# Substitutions in an antibody Fv against a bacterial HTH cro/C1-type domain-containing protein

The target is a bacterial HTH cro/C1-type domain-containing protein.

Target sequence: MSMKNPPHPGLVVLGECIEPFGLSITDAATALGVTRNTLSELVNGKRGISPEMAVRLAKVFGGTEDGWLVQQAHYELAQVRRDQIKVRRLHVA

Starting Fv, with heavy (H:) and light (L:) chains each numbered sequentially: VH: QVQLQQSGPRLVRPSQTLSLTCAISGDSMTSRITNFSWIRQSPSRGLEWLGRTIYINIWINDYAVSVKSRITVNPDTSRNQFTLQLNSVTPEDTALYYCARIDFLLRSDLKFYWGQGTLVTVSS VL: QSALTQPASVSGSPGQSITISCTGTSSGGVSRRYATWYQQHPDKAPKVLLYYASKRASGVSSRFSGSKSGNTASLTISGLQAEDQADYHCSSLTRSRATVFGGGTKLTVL

A model of the two together, with the target as the first chain:
């Protein structure tokens, strides 16, 4: 399943894609073909990984498009307060 | 098997430009994210990183502050090599110079390659 | 003066374990997360032992291990052998994207 408290995917991008190569946010944004502001918002947790960003990340830094998207989905699921969702399975005839 | 072979002069006069070449065999320079660096070593300063060029879909250069005004590192993909140019050398630039390559592989794995080293003396 | 501080020398007997420290200051902007350890025998190029503080490079014996705590990265060599006698360097990445090296540590195996 997923981690109980996964880090925001933008922190994973910062820690696995940008910092290890000694890149500035500006240089990394150029390599990804996005604006500095777009990448800054991602690594600061103000923006999630979109499908377009997942493709860019996979092409430039590696991994898979699905892998980046699944990581984003796991993060979003971890934010859901499951105990506050009170529903029942429907009985199918 | 990737190998790095260095070439260049062993003696350079003060005020001239030191030029070294690192030729790569066994792989291309752009098949993956790859860092190409120059590092030197002297008894008085130990190991000193000079600068690098890194391939990440584009080429990005970065240089040590101490040499930033005098240094250029250039990739040459057609010859499968990268070069160091260090302008306006002084005897303090006398050192053993190494080129190095870091391949960034999947799952955060790195592979490291070093040239054999070139001792460069700067004196008149 | 180096932004990373290593002891100038350490010694140990065959079979012992030793630890070499590499300490930076937070004001120097140096990350221990990206500490790299090198072994260098006389007249040879450095060889990477560990990177990302604790991950072993391919072909490096499990006798070499790394850790970090606070501003200090540590290399531990267990089961010392005569061939471990060498210089050991650490490096890391600054906030300005430069690599910086420690001053090096000479290990003597007695």
């Amino acid at each position: 399943m997923s981690m109980k408290n996964p880090p925001h995917p933008g922190l994973v991008v910062l820690g696995e894609c940008i910092e290890p190569f000694g890149l500035s946010i500006t240089d990394a944004a150029t390599a990804l073909g996005v604006t500095r502001n777009t990448l800054s918002e991602l690594v600061n947790g103000k923006r999630g990984i979109s499908p377009e960003m997942a493709v860019r990340l996979a092409k430039v830094f590696g991994g898979t498009e699905d892998g980046w998207l699944v990581q984003q989905a796991h993060y979003e699921l971890a934010q859901v307060r499951r105990d506050q969702i009170k529903v029942r399975r429907l009985h199918v005839a | 098997q990737v190998q790095l072979q260095q070439s260049g002069p062993r003696l350079v006069r003060p005020s001239q430009t030191l030029s070294l070449t690192c030729a790569i065999s066994g792989d291309s320079m752009t098949s993956r994210i790859t860092n190409f660096s120059w590092i030197r070593q002297s008894p008085s300063r130990g190991l000193e990183w000079l600068g690098r060029t890194i391939y990440i879909n584009i080429w990005i250069n970065d240089y040590a502050v101490s040499v930033k005004s005098r240094i250029t590192v250039n990739p040459d993909t057609s010859r499968n090599q990268f070069t160091l140019q260090l302008n306006s050398v002084t005897p303090e630039d006398t050192a053993l110079y190494y080129c190095a390559r870091i391949d960034f592989l999947l799952r955060s794995d790195l592979k490291f390659y070093w040239g054999q080293g070139t001792l460069v003396t700067v004196s008149s | 003066q180096s932004a990373l501080t290593q002891p100038a020398s350490v010694s140990g007997s065959p079979g012992q374990s030793i630890t070499i420290s590499c300490t930076g200051t937070s004001s120097g902007g140096v990350s221990r997360r990206y500490a790299t350890w090198y072994q260098q025998h006389p007249d040879k190029a450095p060889k990477v032992l560990l990177y990302y503080a604790s991950k072993r490079a391919s072909g490096v014996s499990s006798r070499f291990s790394g850790s970090k705590s606070g501003n200090t990265a540590s290399l531990t060599i267990s089961g010392l052998q005569a061939e471990d006698q060498a210089d050991y360097h650490c490096s890391s990445l600054t906030r300005s994207r430069a690599t910086v090296f420690g001053g090096g540590t000479k290990l003597t195996v007695l």

All structures and effects on binding described here come from computed models of the complex, not from measurements.

## H:I56V

What happens when H:I56 in CDR-H2 is shortened to valine?

The substitution is predicted to be advantageous. The isoleucine lies against target L23 and F61, whereas the valine, one carbon smaller, keeps only F61. Elsewhere, H:N57 comes to rest on target V60, L:Y52 leaves target P20, and H:D62 moves near the similarly charged target D27.

The smaller side chain may let the loop settle more comfortably, outweighing the lost packing and possible repulsion. H:I56V is carried forward as the reference, the best design so far, against which new variants are compared.

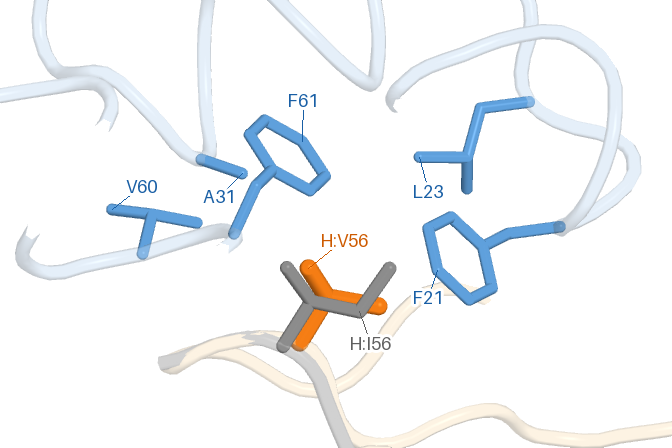
H:I56V near target F21, L23, A31, V60 and F61, with the old side chain in gray, the new one in orange and target residues in blue. Here and below, any dashes link polar atoms that lie close in one sampled model; only those that persist from model to model count as bonds in the text.

## H:I60N + H:F104L

How does the Fv fare with asparagine at H:60 and leucine at H:104?

This pair brings a large predicted loss. In the reference, H:I60 in CDR-H2 leans on target D27, and H:F104 in CDR-H3 meets target F21. The variant cannot be placed reliably on the target, so its contacts are unknown. Asparagine offers less nonpolar surface than isoleucine, and leucine gives up the pairing of aromatic rings. Either change, or both, could be responsible.

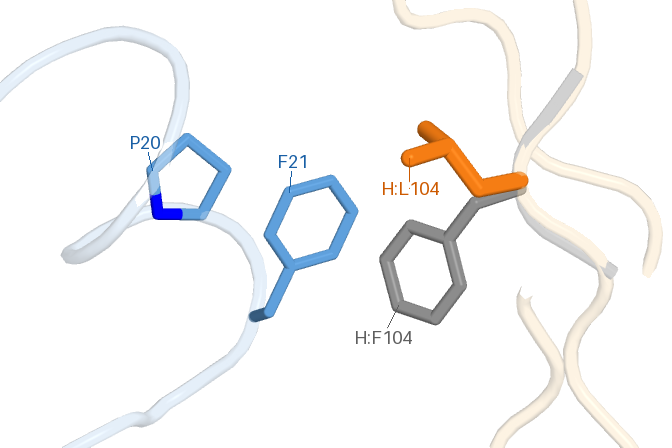
H:F104L beside target P20 and F21, with the variant laid onto the earlier design's pose.

## H:R52S

Can serine stand in for H:R52 in CDR-H2?

Serine here is predicted to be very damaging. The arginine donates a hydrogen bond to the backbone of target G22, a loop residue with no side chain to shield it. No dependable binding mode emerges for the variant. Serine can also donate a hydrogen bond, but it is probably too short to span the same distance.

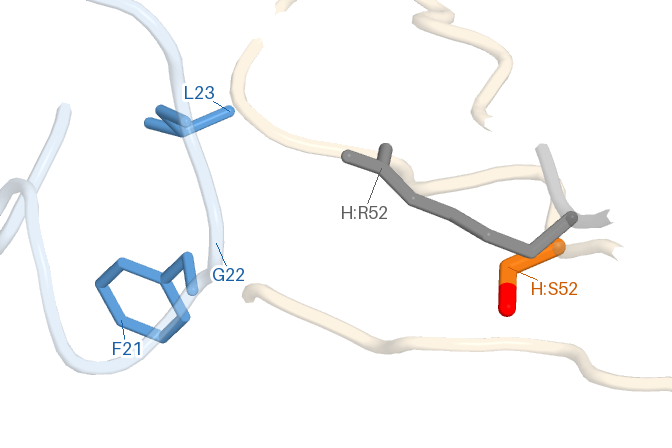
H:R52S with target F21, G22 and L23.

## H:R52F

What about a larger residue, phenylalanine, at H:52?

The predicted loss is again large. Phenylalanine has bulk, but its ring cannot reproduce the arginine's hydrogen bond to the target G22 backbone, and the model leaves the Fv's position uncertain. Filling the space appears insufficient, even with the hydrophobic target residues F21 and L23 nearby.

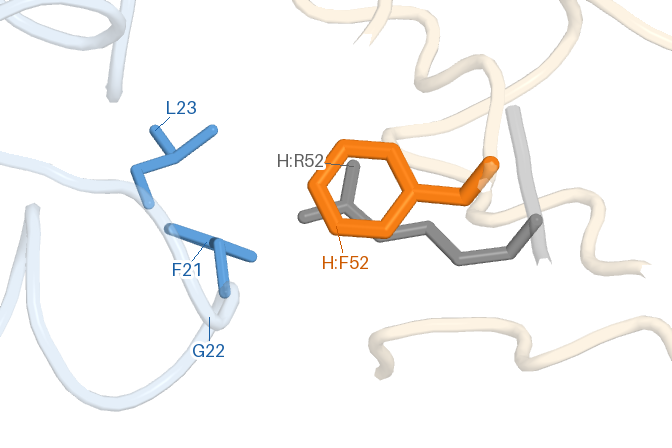
H:R52F beside target F21, G22 and L23.

## H:R52Q + L:Y34V

What follows from combining glutamine at H:52 with valine at L:34?

Together they are predicted to be severely damaging. The reference uses H:R52 to bond to the target G22 backbone and L:Y34, in CDR-L1, to cover target E19 and P20. The variant yields no trustworthy complex. Glutamine is a shorter, uncharged donor, and valine lacks the broad face of a ring, so both sites may suffer, although their shares cannot be separated.

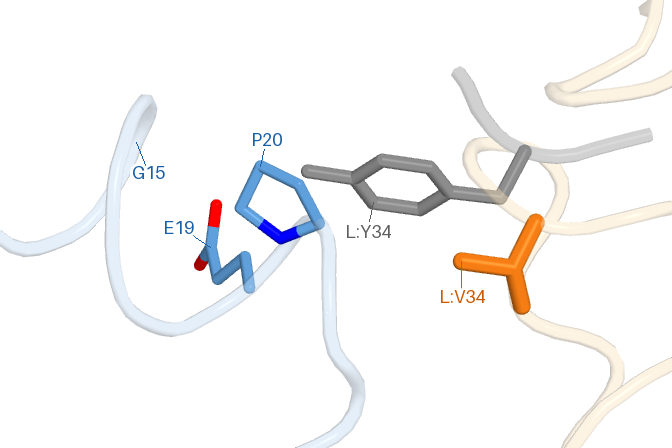
L:Y34V with target G15, E19 and P20.

## H:I54Y + L:R97T

How do tyrosine at H:54 and threonine at L:97 affect the design?

The result is a large predicted loss. H:I54 in CDR-H2 touches target F21 in the reference, while L:R97 in CDR-L3 stretches along target G22, L23 and S24. Where the new side chains would sit is unresolved, because the variant has no convincing placement. Tyrosine might crowd its site, and threonine might fall short of the target loop, but neither is tested alone.

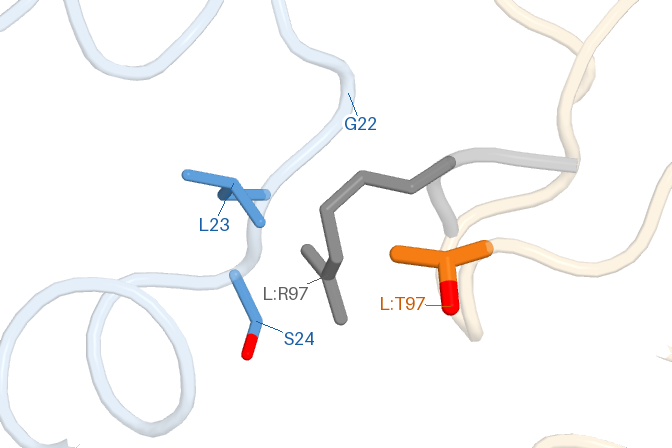
L:R97T next to target G22, L23 and S24.

## L:R33Y

What is the effect of exchanging L:R33 in CDR-L1 for tyrosine?

The exchange is predicted to be damaging, though less severely than the substitutions at H:52. In the reference, the arginine forms a salt bridge with target E19. A neutral tyrosine cannot supply that charge pairing, which is a plausible cause of the loss. The modelled complex is too uncertain to show whether the ring finds another partner.

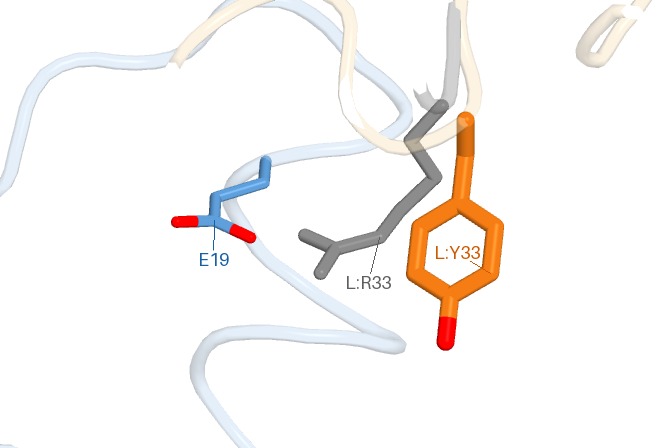
L:R33Y and target E19, with the variant superimposed on the earlier design's pose.

## L:Y34F

Does it matter if L:Y34 loses its hydroxyl and becomes phenylalanine?

Yes, the change gives a predicted gain. Phenylalanine lies against target E19 and P20 just as tyrosine does, so the contacts alone do not explain the improvement.

The tyrosine hydrogen-bonds to target E19 in the starting design, but that bond is already absent from the reference. One reading is that the ring does the useful work against the proline and the glutamate's carbon chain, while the hydroxyl is costly to bury without a partner. The reference now carries H:I56V + L:Y34F.

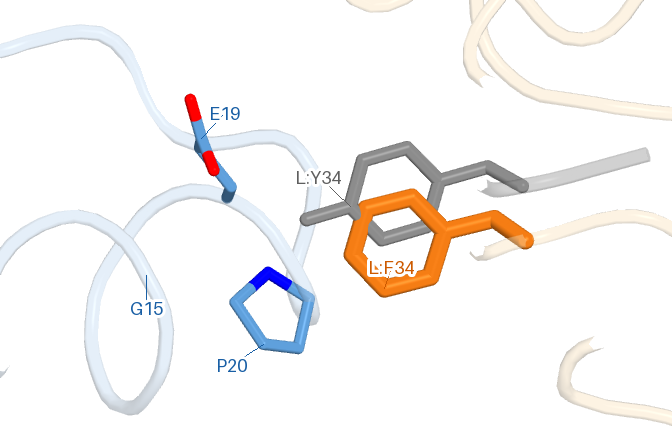
L:Y34F near target G15, E19 and P20.

## H:F104Y + L:R97M

What comes of placing tyrosine at H:104 and methionine at L:97?

This combination is predicted to be strongly damaging. H:Y104 retains the phenylalanine's contact with target F21. L:M97 still touches target G22 and L23, but picks up E19 in place of S24. Meanwhile, H:N57 loses a hydrogen bond that it makes to the target A31 backbone in the current reference.

Much of the packing survives, so the explanation may lie in finer chemistry: a hydroxyl beside a hydrophobic residue, a positive charge removed near an acidic surface, or the missing hydrogen bond. The loss cannot be assigned to either substitution.

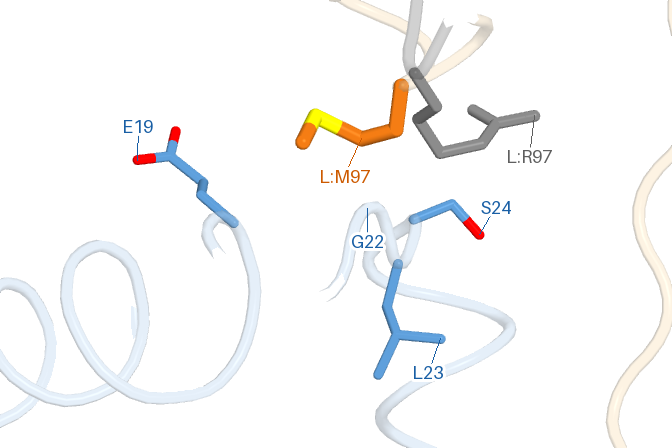
L:R97M with target E19, G22, L23 and S24.

## L:L93G

How does the design respond when L:L93 in CDR-L3 becomes glycine?

It suffers a large predicted loss. The leucine only grazes target E19 and P20, and the glycine makes no consistent contact with the target. So small a change at the interface hardly accounts for the outcome. The leucine may support neighbouring binder side chains, or glycine may make CDR-L3 too flexible to hold its shape.

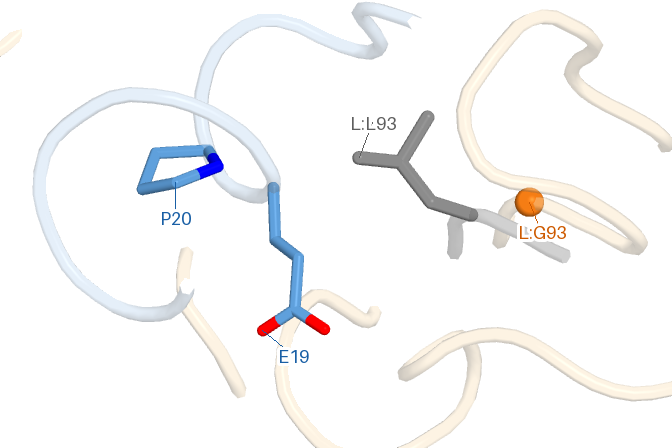
L:L93G beside target E19 and P20.

## H:I58Q + L:R97L

What if H:I58 becomes glutamine while L:R97 becomes leucine?

The pair is predicted to be highly damaging. In the reference, H:I58 in CDR-H2 rests on the helical target residues T30 and A31, and L:R97 follows target G22, L23 and S24. The variant finds no reliable orientation. Glutamine puts a polar amide at a site of nonpolar packing, while leucine lacks arginine's length and charge, and either could matter.

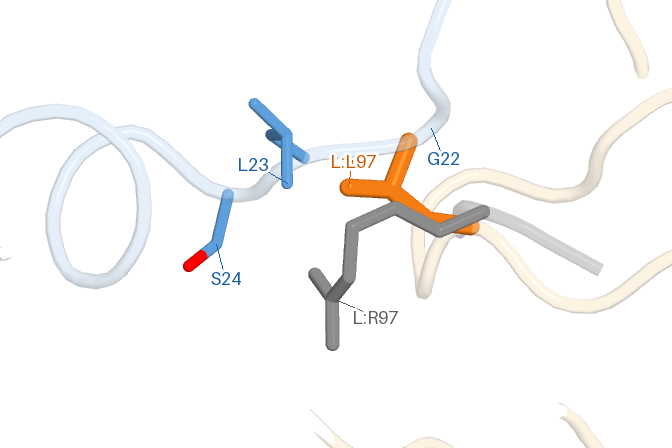
L:R97L near target G22, L23 and S24.

## H:V56L

How does leucine compare with valine at H:56?

Leucine produces a large predicted loss. The valine sits against target L23 and F61 in the current reference, whereas the leucine variant cannot be positioned with confidence. Valine, isoleucine and leucine are all hydrophobic, so shape is the likelier explanation. Valine and isoleucine branch next to the backbone, while leucine branches farther out, where this site may have little room.

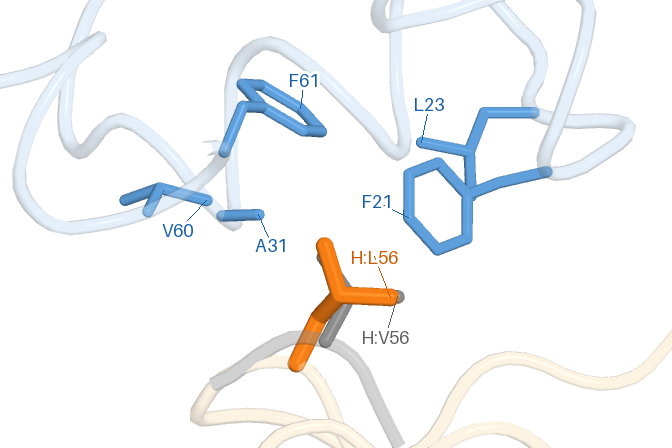
H:V56L among target F21, L23, A31, V60 and F61.

## H:R52T

What does threonine do in place of H:R52?

It is predicted to be very damaging. The arginine's hydrogen bond to the target G22 backbone is still present in the reference, and no credible complex emerges with threonine. As with serine, the hydroxyl probably sits too close to the binder's own backbone to reach the target loop.

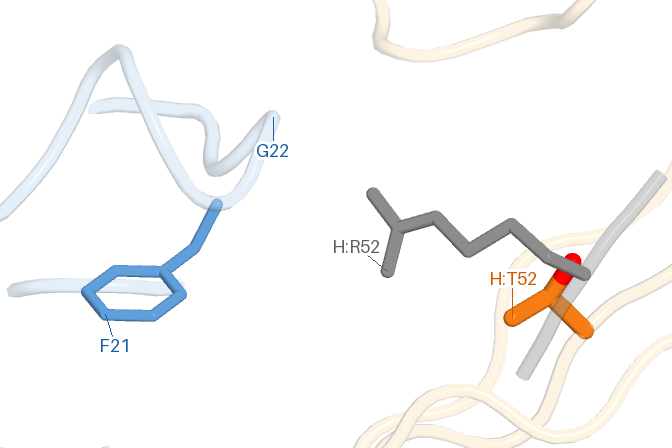
H:R52T with target F21 and G22.

## H:R52E

And if glutamate reverses the charge at H:52?

A large predicted loss follows. A charged glutamate cannot donate the hydrogen bond that arginine gives to target G22, and it may be repelled by a site that includes target E19 and D27. That remains an inference, since the variant's binding geometry is unresolved. Across the replacements tried here, the common thread seems to be that none combines arginine's reach, donor groups and positive charge.

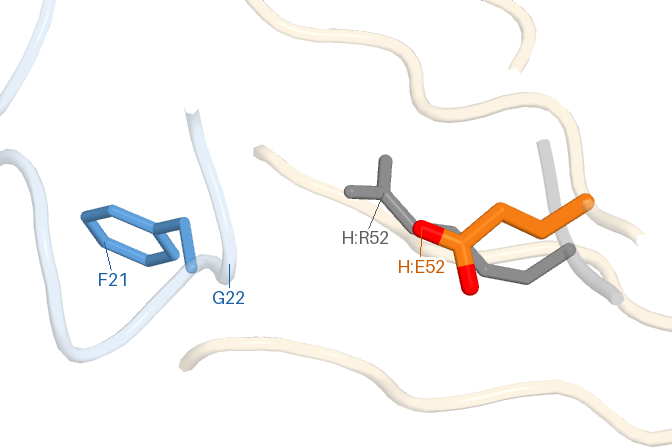
H:R52E beside target F21 and G22.

## H:I54L + L:A35V

What results from leucine at H:54 together with valine at L:35?

The combination is predicted to be advantageous. H:I54 contacts target F21, whereas H:L54 meets target L23, so the position stays hydrophobic but changes partner. At L:35 in CDR-L1, neither alanine nor valine keeps a steady contact with the target.

Leucine's branching may fit this spot better, or valine may improve packing within the Fv and steady the adjacent L:F34. Neither substitution can take the credit alone, and both are carried forward.

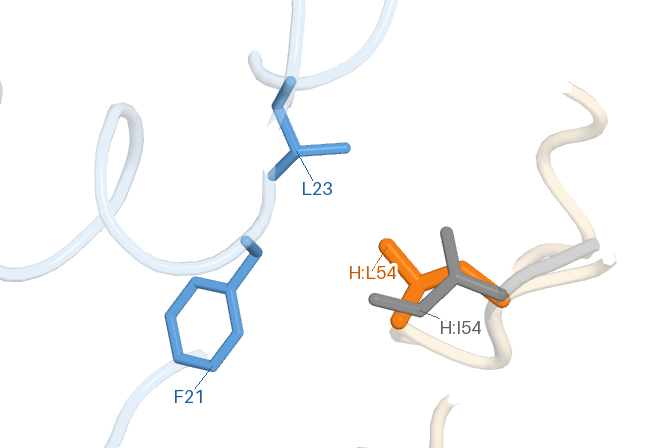
H:I54L with target F21 and L23.

## H:I54L + H:I56V + L:Y34F + L:A35V

Which design ranks highest overall?

The Fv with these four substitutions does, showing a large predicted gain over the starting design and a confidently modelled interface.

Its sequence: VH: QVQLQQSGPRLVRPSQTLSLTCAISGDSMTSRITNFSWIRQSPSRGLEWLGRTLYVNIWINDYAVSVKSRITVNPDTSRNQFTLQLNSVTPEDTALYYCARIDFLLRSDLKFYWGQGTLVTVSS VL: QSALTQPASVSGSPGQSITISCTGTSSGGVSRRFVTWYQQHPDKAPKVLLYYASKRASGVSSRFSGSKSGNTASLTISGLQAEDQADYHCSSLTRSRATVFGGGTKLTVL

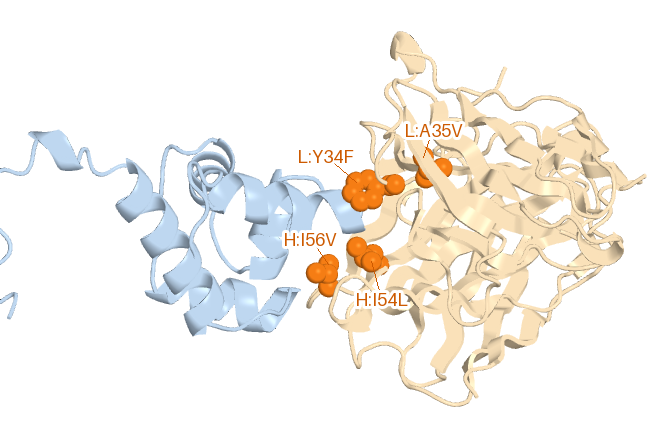
The whole final complex, with the target in pale blue, the binder in pale orange and the side chains that differ from the start as orange spheres.

## What does this target want from a binder?

The predictions favor closely fitted hydrophobic side chains around target F21, L23, A31 and F61. In the final model, H:I33 covers target F21 and F61, H:F104 also meets F21, and H:L54 rests on L23. H:V56 sits against target A31 and F61, H:I58 against T30 and A31, and H:I60 against L23 and D27. Compact valine is the best of the residues tried at H:56, while the support for leucine at H:54 comes only in combination with L:A35V.

They also favor polar groups that reach the target's backbone and acidic surface. The strongest case is for H:R52, which hydrogen-bonds to the backbone of target F21 and G22. L:R33 pairs with target E19 and bonds to the G15 backbone, and H:N57 bonds to the target A31 backbone. Over target E19 and P20, the preferred residue at L:34 is phenylalanine, a ring without a hydroxyl. L:R97 along target G22, L23 and S24 looks worth keeping, though it is only ever replaced alongside another substitution, as are H:I58, H:I60 and H:F104.

The predictions argue against replacing H:R52, trading the charge of L:R33 for tyrosine, putting leucine at H:56, or reducing L:L93 to glycine, despite its slight contact with the target. More tentatively, they disfavor adding polar groups at the hydrophobic positions H:54, H:58, H:60 and H:104.